Scientist: The target is a bacterial cupin domain-containing protein: MSTEFSKGKVAIVGQSEDLNWFNTLPGEQMAIRVHSRDVGGAFTIIEVRVPPFIGPPLHYHEEREEIFEVLEGRFRFHCAGEEFEVTPGRSVVVPRNSVHGWVNLGPEAARLLFTFVSLINHSKQMKR

The starting minibinder is: MNNVDKFDKSELKELADILYSLFGPYDPENYSEEEKIARRLYRKVYDAFLERYEEVEKEEEKQ

This is the structural model for those sequences.
Amino acid sequence: MSTEFSKGKVAIVGQSEDLNWFNTLPGEQMAIRVHSRDVGGAFTIIEVRVPPFIGPPLHYHEEREEIFEVLEGRFRFHCAGEEFEVTPGRSVVVPRNSVHGWVNLGPEAARLLFTFVSLINHSKQMKR
Amino acid sequence: MNNVDKFDKSELKELADILYSLFGPYDPENYSEEEKIARRLYRKVYDAFLERYEEVEKEEEKQ
Repeated sequence: MSTEFSKGKVAIVGQSEDLNWFNTLPGEQMAIRVHSRDVGGAFTIIEVRVPPFIGPPLHYHEEREEIFEVLEGRFRFHCAGEEFEVTPGRSVVVPRNSVHGWVNLGPEAARLLFTFVSLINHSKQMKR
Repeated sequence: MNNVDKFDKSELKELADILYSLFGPYDPENYSEEEKIARRLYRKVYDAFLERYEEVEKEEEKQ
């Protein structure tokens, strides 16, 4: 018996506890909340725990948009020559090919969530 | 160091892709020494995840 209530795929509920954390910069940790395999390769959602005054070097992505949301703390973002501060309740979209970076302004550890739109062919290039 | 064994094959690939984005595509001559150090640290983590990914792929091919 068919029911219209069950049409479509079930929701994907991202993880928020018992995450598989890994270390990056000193004191910085990352974990996947939503893996791209669960969303047809469309994006990955990652949580970063960021010690005071830490952030990545300036970088960019040729084939990715990034969406940032601050969960806790205060960050300074740099994007294409402009800087601005972001606190919880604000979203930041970094366009592809824009040189950007961010830093925890401290003095406490902070939490940042970002969504990568997955690069369609990166795995083929890395594997060969 | 990271315990890369706790990640499955698709997680390893995904994390390697993401880590590469932090140091690979953008490589200007004018990085500060601090930026160069950060890039090397991200690369080191990337290398570990990629190596484990390739190891798991090789194990699967023996089946």

Nothing here is measured, and all structures and effects on binding are a model's predictions.

What happens on changing the binder's proline 25 to arginine, tyrosine 26 to serine and glutamate 35 to methionine?

Colleague: That mutant scores below the parent, meaning the best design so far, which changes only when a mutant beats it. Binder Arg25 gains a salt bridge to target Glu62, but Ser26 gives up the tyrosine's packing against target Leu58, His59, Tyr60 and Val99, and the binder shifts.

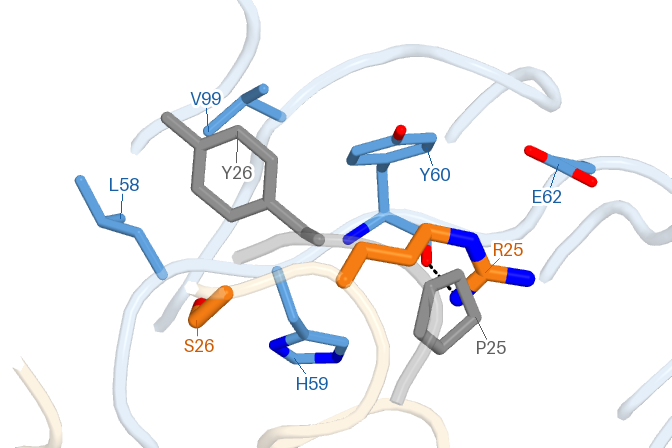
Proline 25 to arginine and tyrosine 26 to serine near target Tyr60 and Glu62, with old side chains gray, new ones orange and target residues blue. The close-ups each come from a single predicted structure, whose polar contacts are dashed; the description keeps to bonds found in a majority of the models.

Scientist: What about lysine 13 to arginine, glutamate 14 to arginine and glutamate 57 to glutamine?

Colleague: It scores about level with the parent. Like the glutamate, binder Arg14 hydrogen-bonds to target Ser36 and Thr44. It adds a bond to target Ser118 but brings positive charge near target Arg64, so gain and cost may cancel.

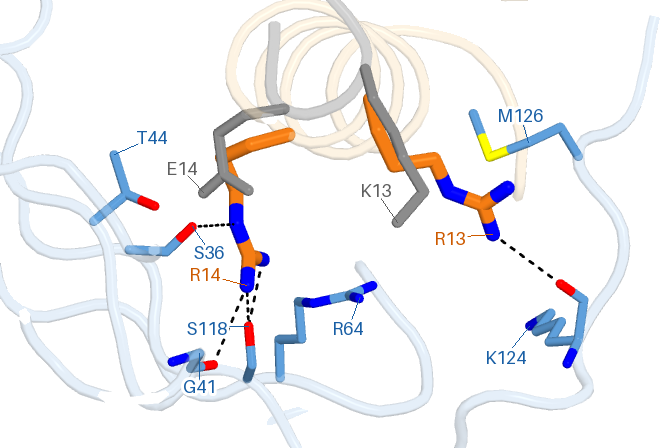
Glutamate 14 to arginine and lysine 13 to arginine, with target Ser36, Thr44, Arg64 and Lys124.

Scientist: And glutamate 14 to glutamine, alanine 16 to tyrosine, isoleucine 18 to methionine and tyrosine 53 to aspartate?

Colleague: This comes out far behind in the prediction, with no reliable placement on the target. In the parent's first helix, Glu14 bonds to target Ser36 and Thr44, while Ile18 rests against target Ile46 and Phe116. Disturbing that patch may be the cause.

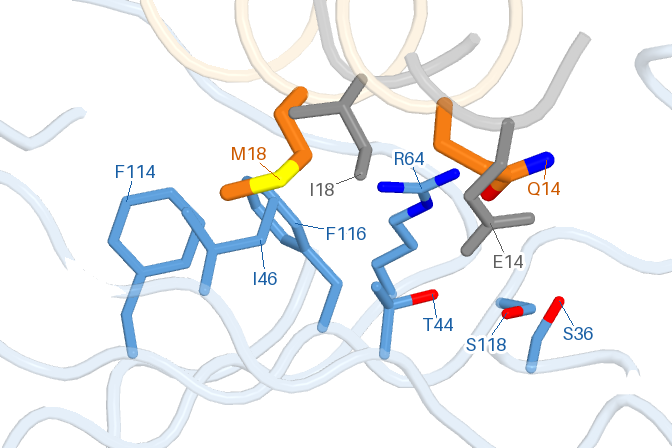
Glutamate 14 to glutamine and isoleucine 18 to methionine, overlaid on the parent's pose near target Thr44 and Phe116.

Scientist: How about tyrosine 26 to threonine, arginine 39 to alanine and glutamate 57 to lysine?

Colleague: The prediction is essentially unchanged. Binder Thr26 keeps only target His59 from the tyrosine's broad footprint, suggesting that the loop can do without the ring.

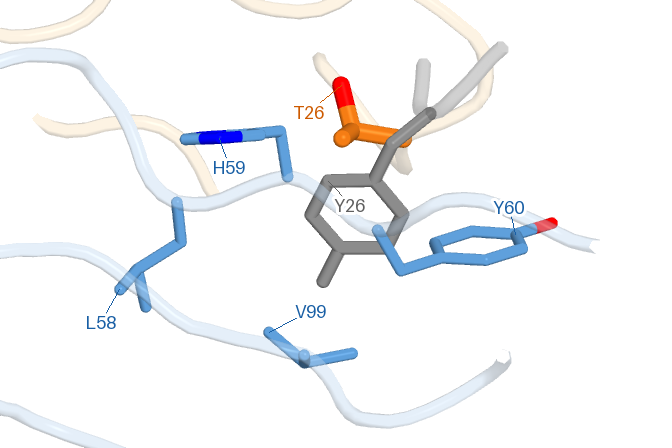
Tyrosine 26 to threonine beside target Leu58, His59, Tyr60 and Val99.

Scientist: Suppose we change leucine 19 to valine, tyrosine 42 to phenylalanine and phenylalanine 49 to tyrosine?

Colleague: The mutant scores far below the parent. Tyr42, in the binder's second helix, hydrogen-bonds to target Glu28 amid target Thr24, Leu25, Pro56 and Pro57. Phenylalanine lacks the hydroxyl and loses that packing too, so the bond may seat the ring. However, binder position 49 also loses target Phe22, which could share the blame.

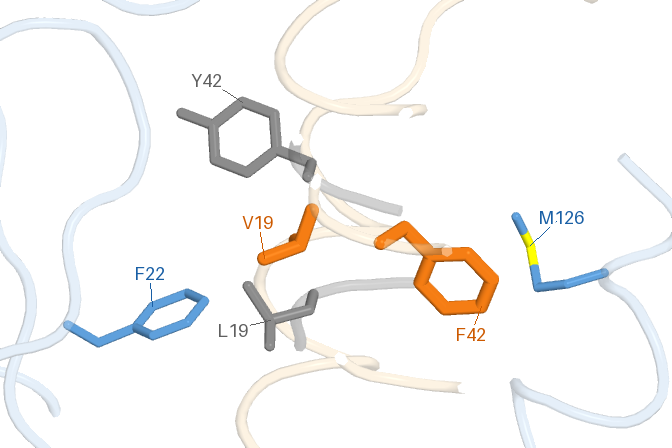
Tyrosine 42 to phenylalanine and leucine 19 to valine, with the parent overlaid on the new pose near target Phe22 and Met126.

Scientist: What of tyrosine 26 to threonine, tyrosine 31 to leucine, alanine 38 to serine and glutamate 54 to leucine?

Colleague: It roughly ties with the parent. Binder Leu31 cannot make the tyrosine's hydrogen bond to the backbone of target Leu58, but binder Thr26 finds one to the backbone of target Tyr60, perhaps compensating.

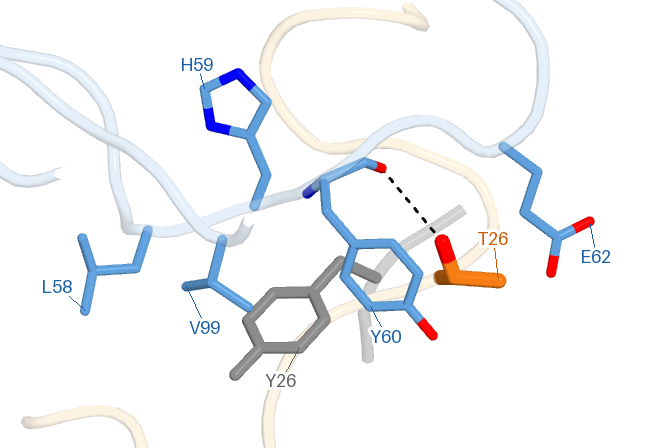
Tyrosine 26 to threonine near target His59, Tyr60 and Glu62.

Scientist: And proline 25 to arginine, glutamate 34 to arginine and glutamate 35 to methionine?

Colleague: That comes out ahead in the prediction and becomes the parent. Binder Arg25 trades proline's backbone bond to target Tyr60 for packing there and a salt bridge with target Glu62. Position 34, previously without a steady partner, bonds to the backbone of target Gly55, and binder Met35 lays a nonpolar chain across target Pro57 and Leu58. The first mutant shares two of these replacements, so gaining Arg34, keeping Tyr26, or both seems to matter.

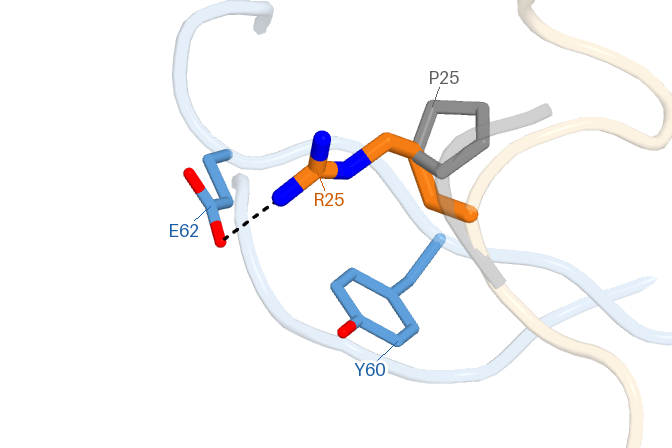
Proline 25 to arginine beside target Tyr60 and Glu62.

Scientist: From there, what about phenylalanine 7 to tyrosine, glutamate 14 to arginine, tyrosine 26 to lysine and arginine 34 to leucine?

Colleague: It scores far below the parent, and its placement is uncertain. Leucine cannot supply arginine's hydrogen bond to target Gly55, and binder Phe7's fit against target Asn20 and Phe22 may suffer. Binder Arg14 is tolerated in an earlier mutant, so it is hard to blame alone.

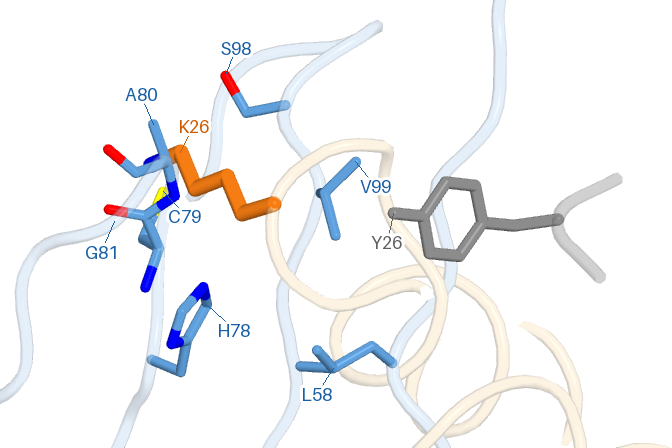
Tyrosine 26 to lysine, overlaid on the parent's pose with target Leu58, His78 and Val99.

Scientist: How do asparagine 2 to aspartate, glutamate 14 to threonine, leucine 41 to histidine and phenylalanine 49 to tryptophan fare?

Colleague: Together they come out behind in the prediction. Binder Asp2 loses asparagine's hold on target Phe22 and Asn23, plausibly because it cannot donate the same hydrogen bond. The shorter binder Thr14 bonds to target His35 instead of Ser36 and Thr44.

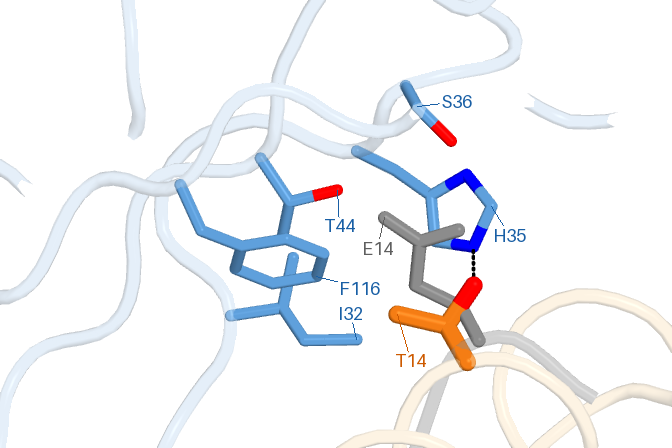
Glutamate 14 to threonine among target His35, Ser36 and Thr44.

Scientist: What if asparagine 2 to aspartate comes with leucine 15 to phenylalanine, arginine 25 to lysine and arginine 34 to methionine?

Colleague: This scores below the parent. Binder Lys25 preserves the salt bridge, but Asp2 and Met34 lose the bonds to the target's backbone. The bulkier binder Phe15 leaves target Phe22 for Met30 and Ala31.

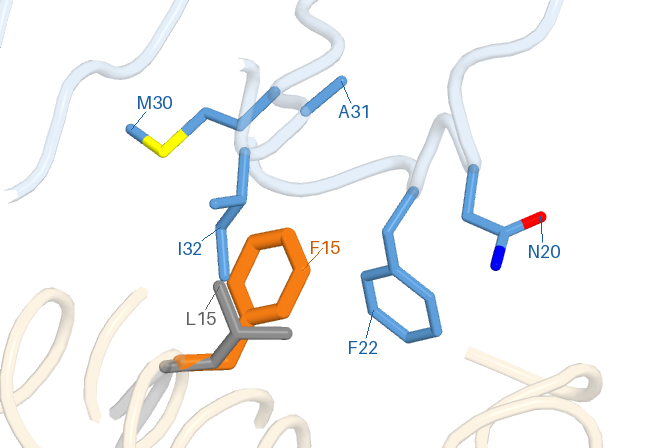
Leucine 15 to phenylalanine near target Phe22, Met30, Ala31 and Ile32.

Scientist: And glutamate 11 to glycine, arginine 25 to glutamine and arginine 34 to glutamate?

Colleague: The prediction puts it behind. Neutral Gln25 in the binder bonds to the backbone of target Glu62 but forms no salt bridge, and binder Glu34 loses target Gly55. Binder Gly11 only grazes target His35 and may loosen the first helix.

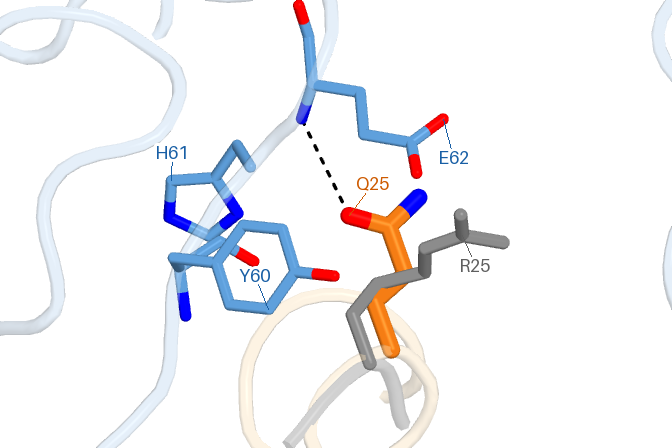
Arginine 25 to glutamine beside target Tyr60, His61 and Glu62.

Scientist: What comes of leucine 15 to alanine, tyrosine 31 to leucine and arginine 39 to alanine?

Colleague: The mutant scores above the parent, and all three replacements carry forward. Binder Ala15 keeps target Phe22 but loses Ile32, binder Leu31 keeps target Pro57 and Leu58 without tyrosine's hydrogen bond, and binder Ala39 still meets target Pro57. Smaller nonpolar side chains seem sufficient, though the contacts don't clearly explain the gain.

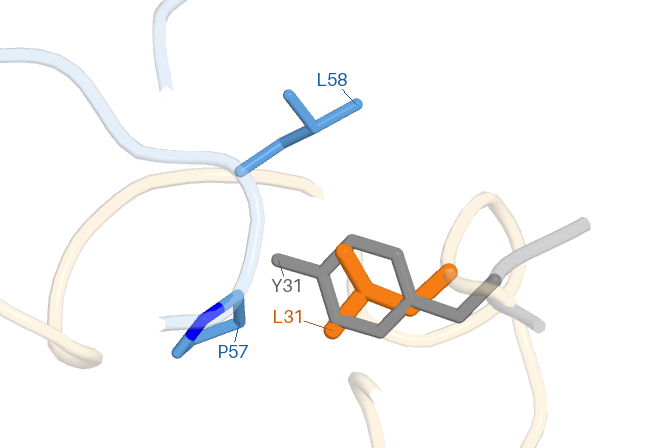
Tyrosine 31 to leucine beside target Pro57 and Leu58.

Scientist: How about leucine 19 to methionine, alanine 38 to leucine, leucine 41 to valine and phenylalanine 49 to tyrosine?

Colleague: It comes out far behind in the prediction, although binder Met19 reaches beyond target Phe22 to Thr24 and Met30. Binder Val41 loses target Pro26, binder Phe7 leaves target Phe22, and binder Arg34 switches from target Gly55 to Phe53. Added bulk may upset the wider fit.

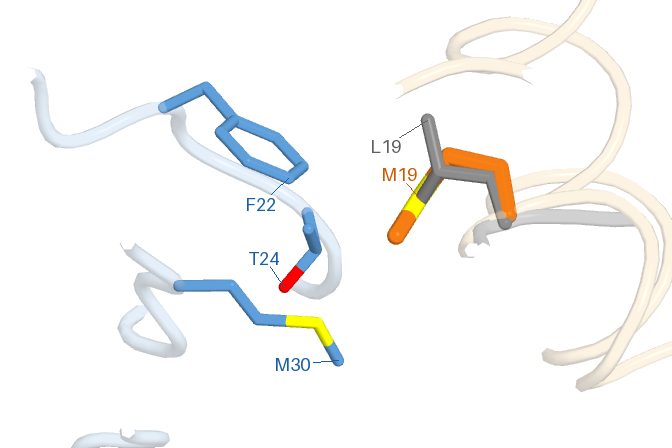
Leucine 19 to methionine with target Phe22, Thr24 and Met30.

Scientist: And arginine 25 to leucine, tyrosine 26 to leucine and glutamate 54 to glutamine?

Colleague: That scores about even with the parent. Salt bridges to target Glu62 and Arg128 disappear, but binder Leu25 still lies against target Tyr60 and Glu62 and adds a bond between the backbones. Neither bridge appears essential.

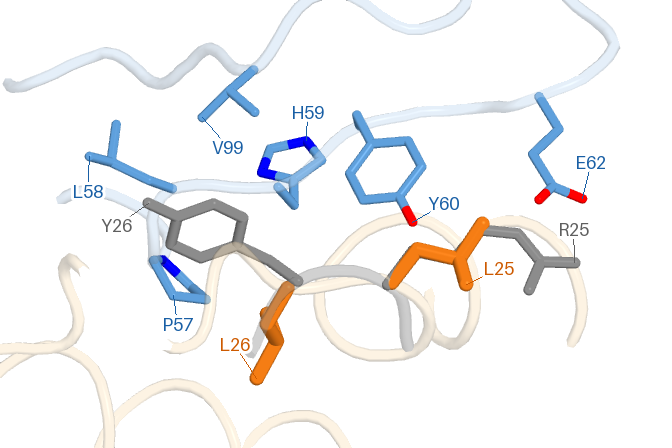
Arginine 25 to leucine and tyrosine 26 to leucine near target Pro57, Tyr60 and Glu62.

Scientist: What about lysine 13 to alanine, alanine 15 to glutamine and tyrosine 42 to phenylalanine?

Colleague: This mutant scores far below the parent, with no dependable pose. The hydroxyl that bonds to target Glu28 is again missing, which points toward binder Tyr42. Yet a larger, polar glutamine where alanine meets target Phe22 could also hurt.

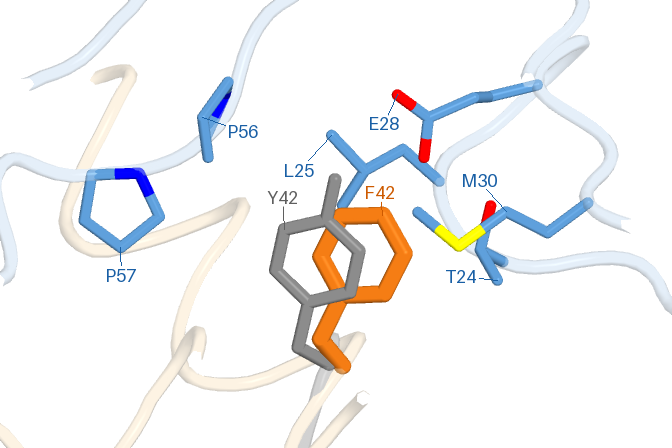
Tyrosine 42 to phenylalanine, overlaid on the parent's pose near target Leu25, Glu28 and Pro57.

Scientist: Suppose we change alanine 16 to glycine, phenylalanine 23 to asparagine and glutamate 54 to aspartate?

Colleague: The prediction hardly moves. Binder positions 16 and 23 only brush the target before and after, and the shorter Asp54 still pairs with target Arg128.

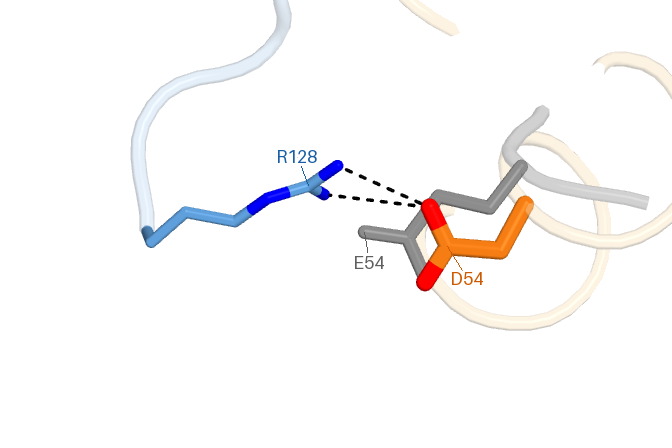
Glutamate 54 to aspartate beside target Arg128.

Scientist: And tyrosine 26 to serine, asparagine 30 to isoleucine, isoleucine 37 to arginine and leucine 41 to threonine?

Colleague: It comes out ahead in the prediction and becomes the parent. Binder Ile30 adds nonpolar contact with target Leu58, and Ser26 settles against target His59, which the parent's tyrosine only skims. Binder Thr41 keeps target Leu25 but not Pro26, while position 37 still has no steady partner. The new loop packing may account for the gain.

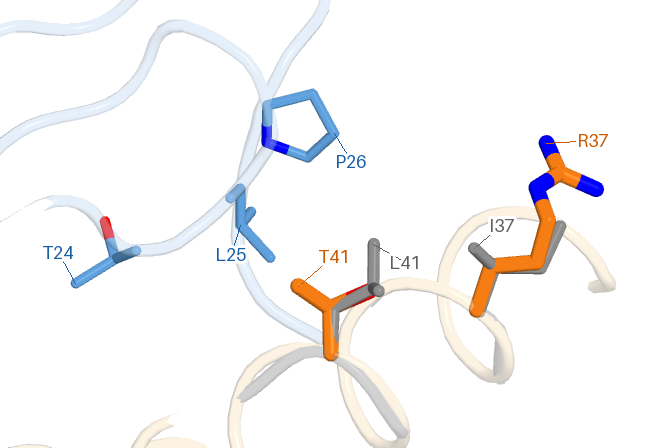
Leucine 41 to threonine and isoleucine 37 to arginine, with target Thr24, Leu25 and Pro26.

Scientist: What of arginine 25 to proline, serine 26 to tyrosine, methionine 35 to glutamate and threonine 41 to proline?

Colleague: That scores far below the parent. Binder Pro25 loses the salt bridge and lacks a backbone amide hydrogen to offer target Tyr60, while binder Glu35 scarcely reaches target Pro57 and Leu58. Binder Pro41 still touches target Leu25 but may distort the second helix.

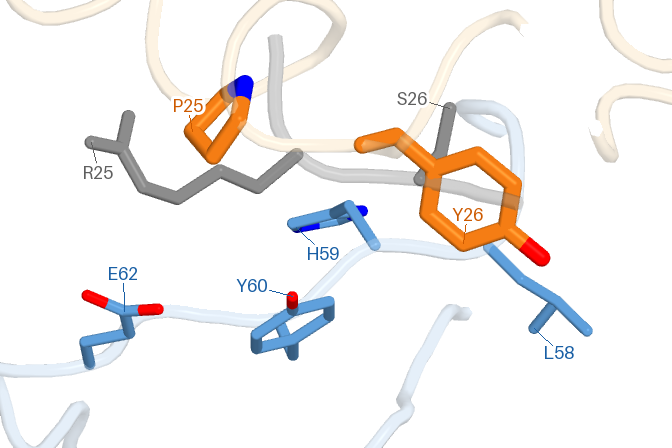
Arginine 25 to proline and serine 26 to tyrosine near target His59, Tyr60 and Glu62.

Scientist: Which design is best overall?

Colleague: The current parent, which scores far above the start. It carries Ala15, Arg25, Ser26, Ile30, Leu31, Arg34, Met35, Arg37, Ala39 and Thr41, and reads: MNNVDKFDKSELKEAADILYSLFGRSDPEILSERMKRAARTYRKVYDAFLERYEEVEKEEEKQ

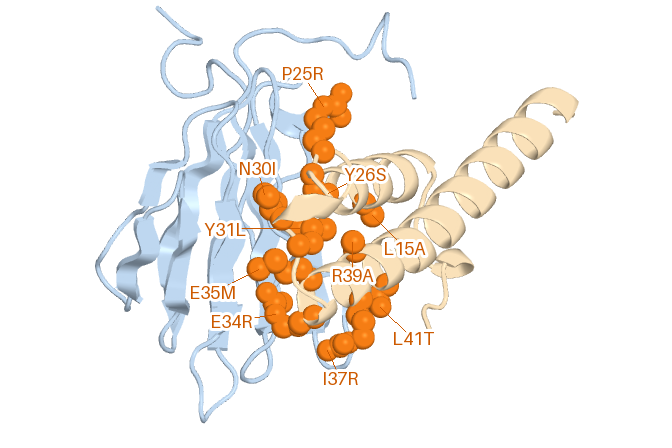
The final complex, with the target pale blue, the binder pale orange and side chains that differ from the start as orange spheres.

Scientist: So what does this target want from a binder?

Colleague: Since the replacements come in groups, individual roles are inferences. The predictions favor keeping binder Tyr42, with its ring packed and its hydroxyl on target Glu28. They favor nonpolar cover for target Phe22 from binder Phe7, Leu19, Phe49 and a small Ala15, with binder Ile18 against target Ile32, Ile46 and Phe114. Target Pro57 and Leu58 likewise suit nonpolar partners, here binder Ile30, Leu31, Met35 and Ala39.

Around those patches, the favored polar links are binder Asn2 and Arg34 to the target's backbone, and binder Glu14 to target Ser36 and Thr44. Binder Arg25 suits target Glu62, though leucine is tolerated, and binder positions 26 and 54 accept several side chains.

The predictions disfavor combinations that remove the binder's Tyr42 hydroxyl, replace Asn2 or Arg34, put phenylalanine or glutamine at position 15, enlarge Phe49, or place proline at position 41 in the second helix.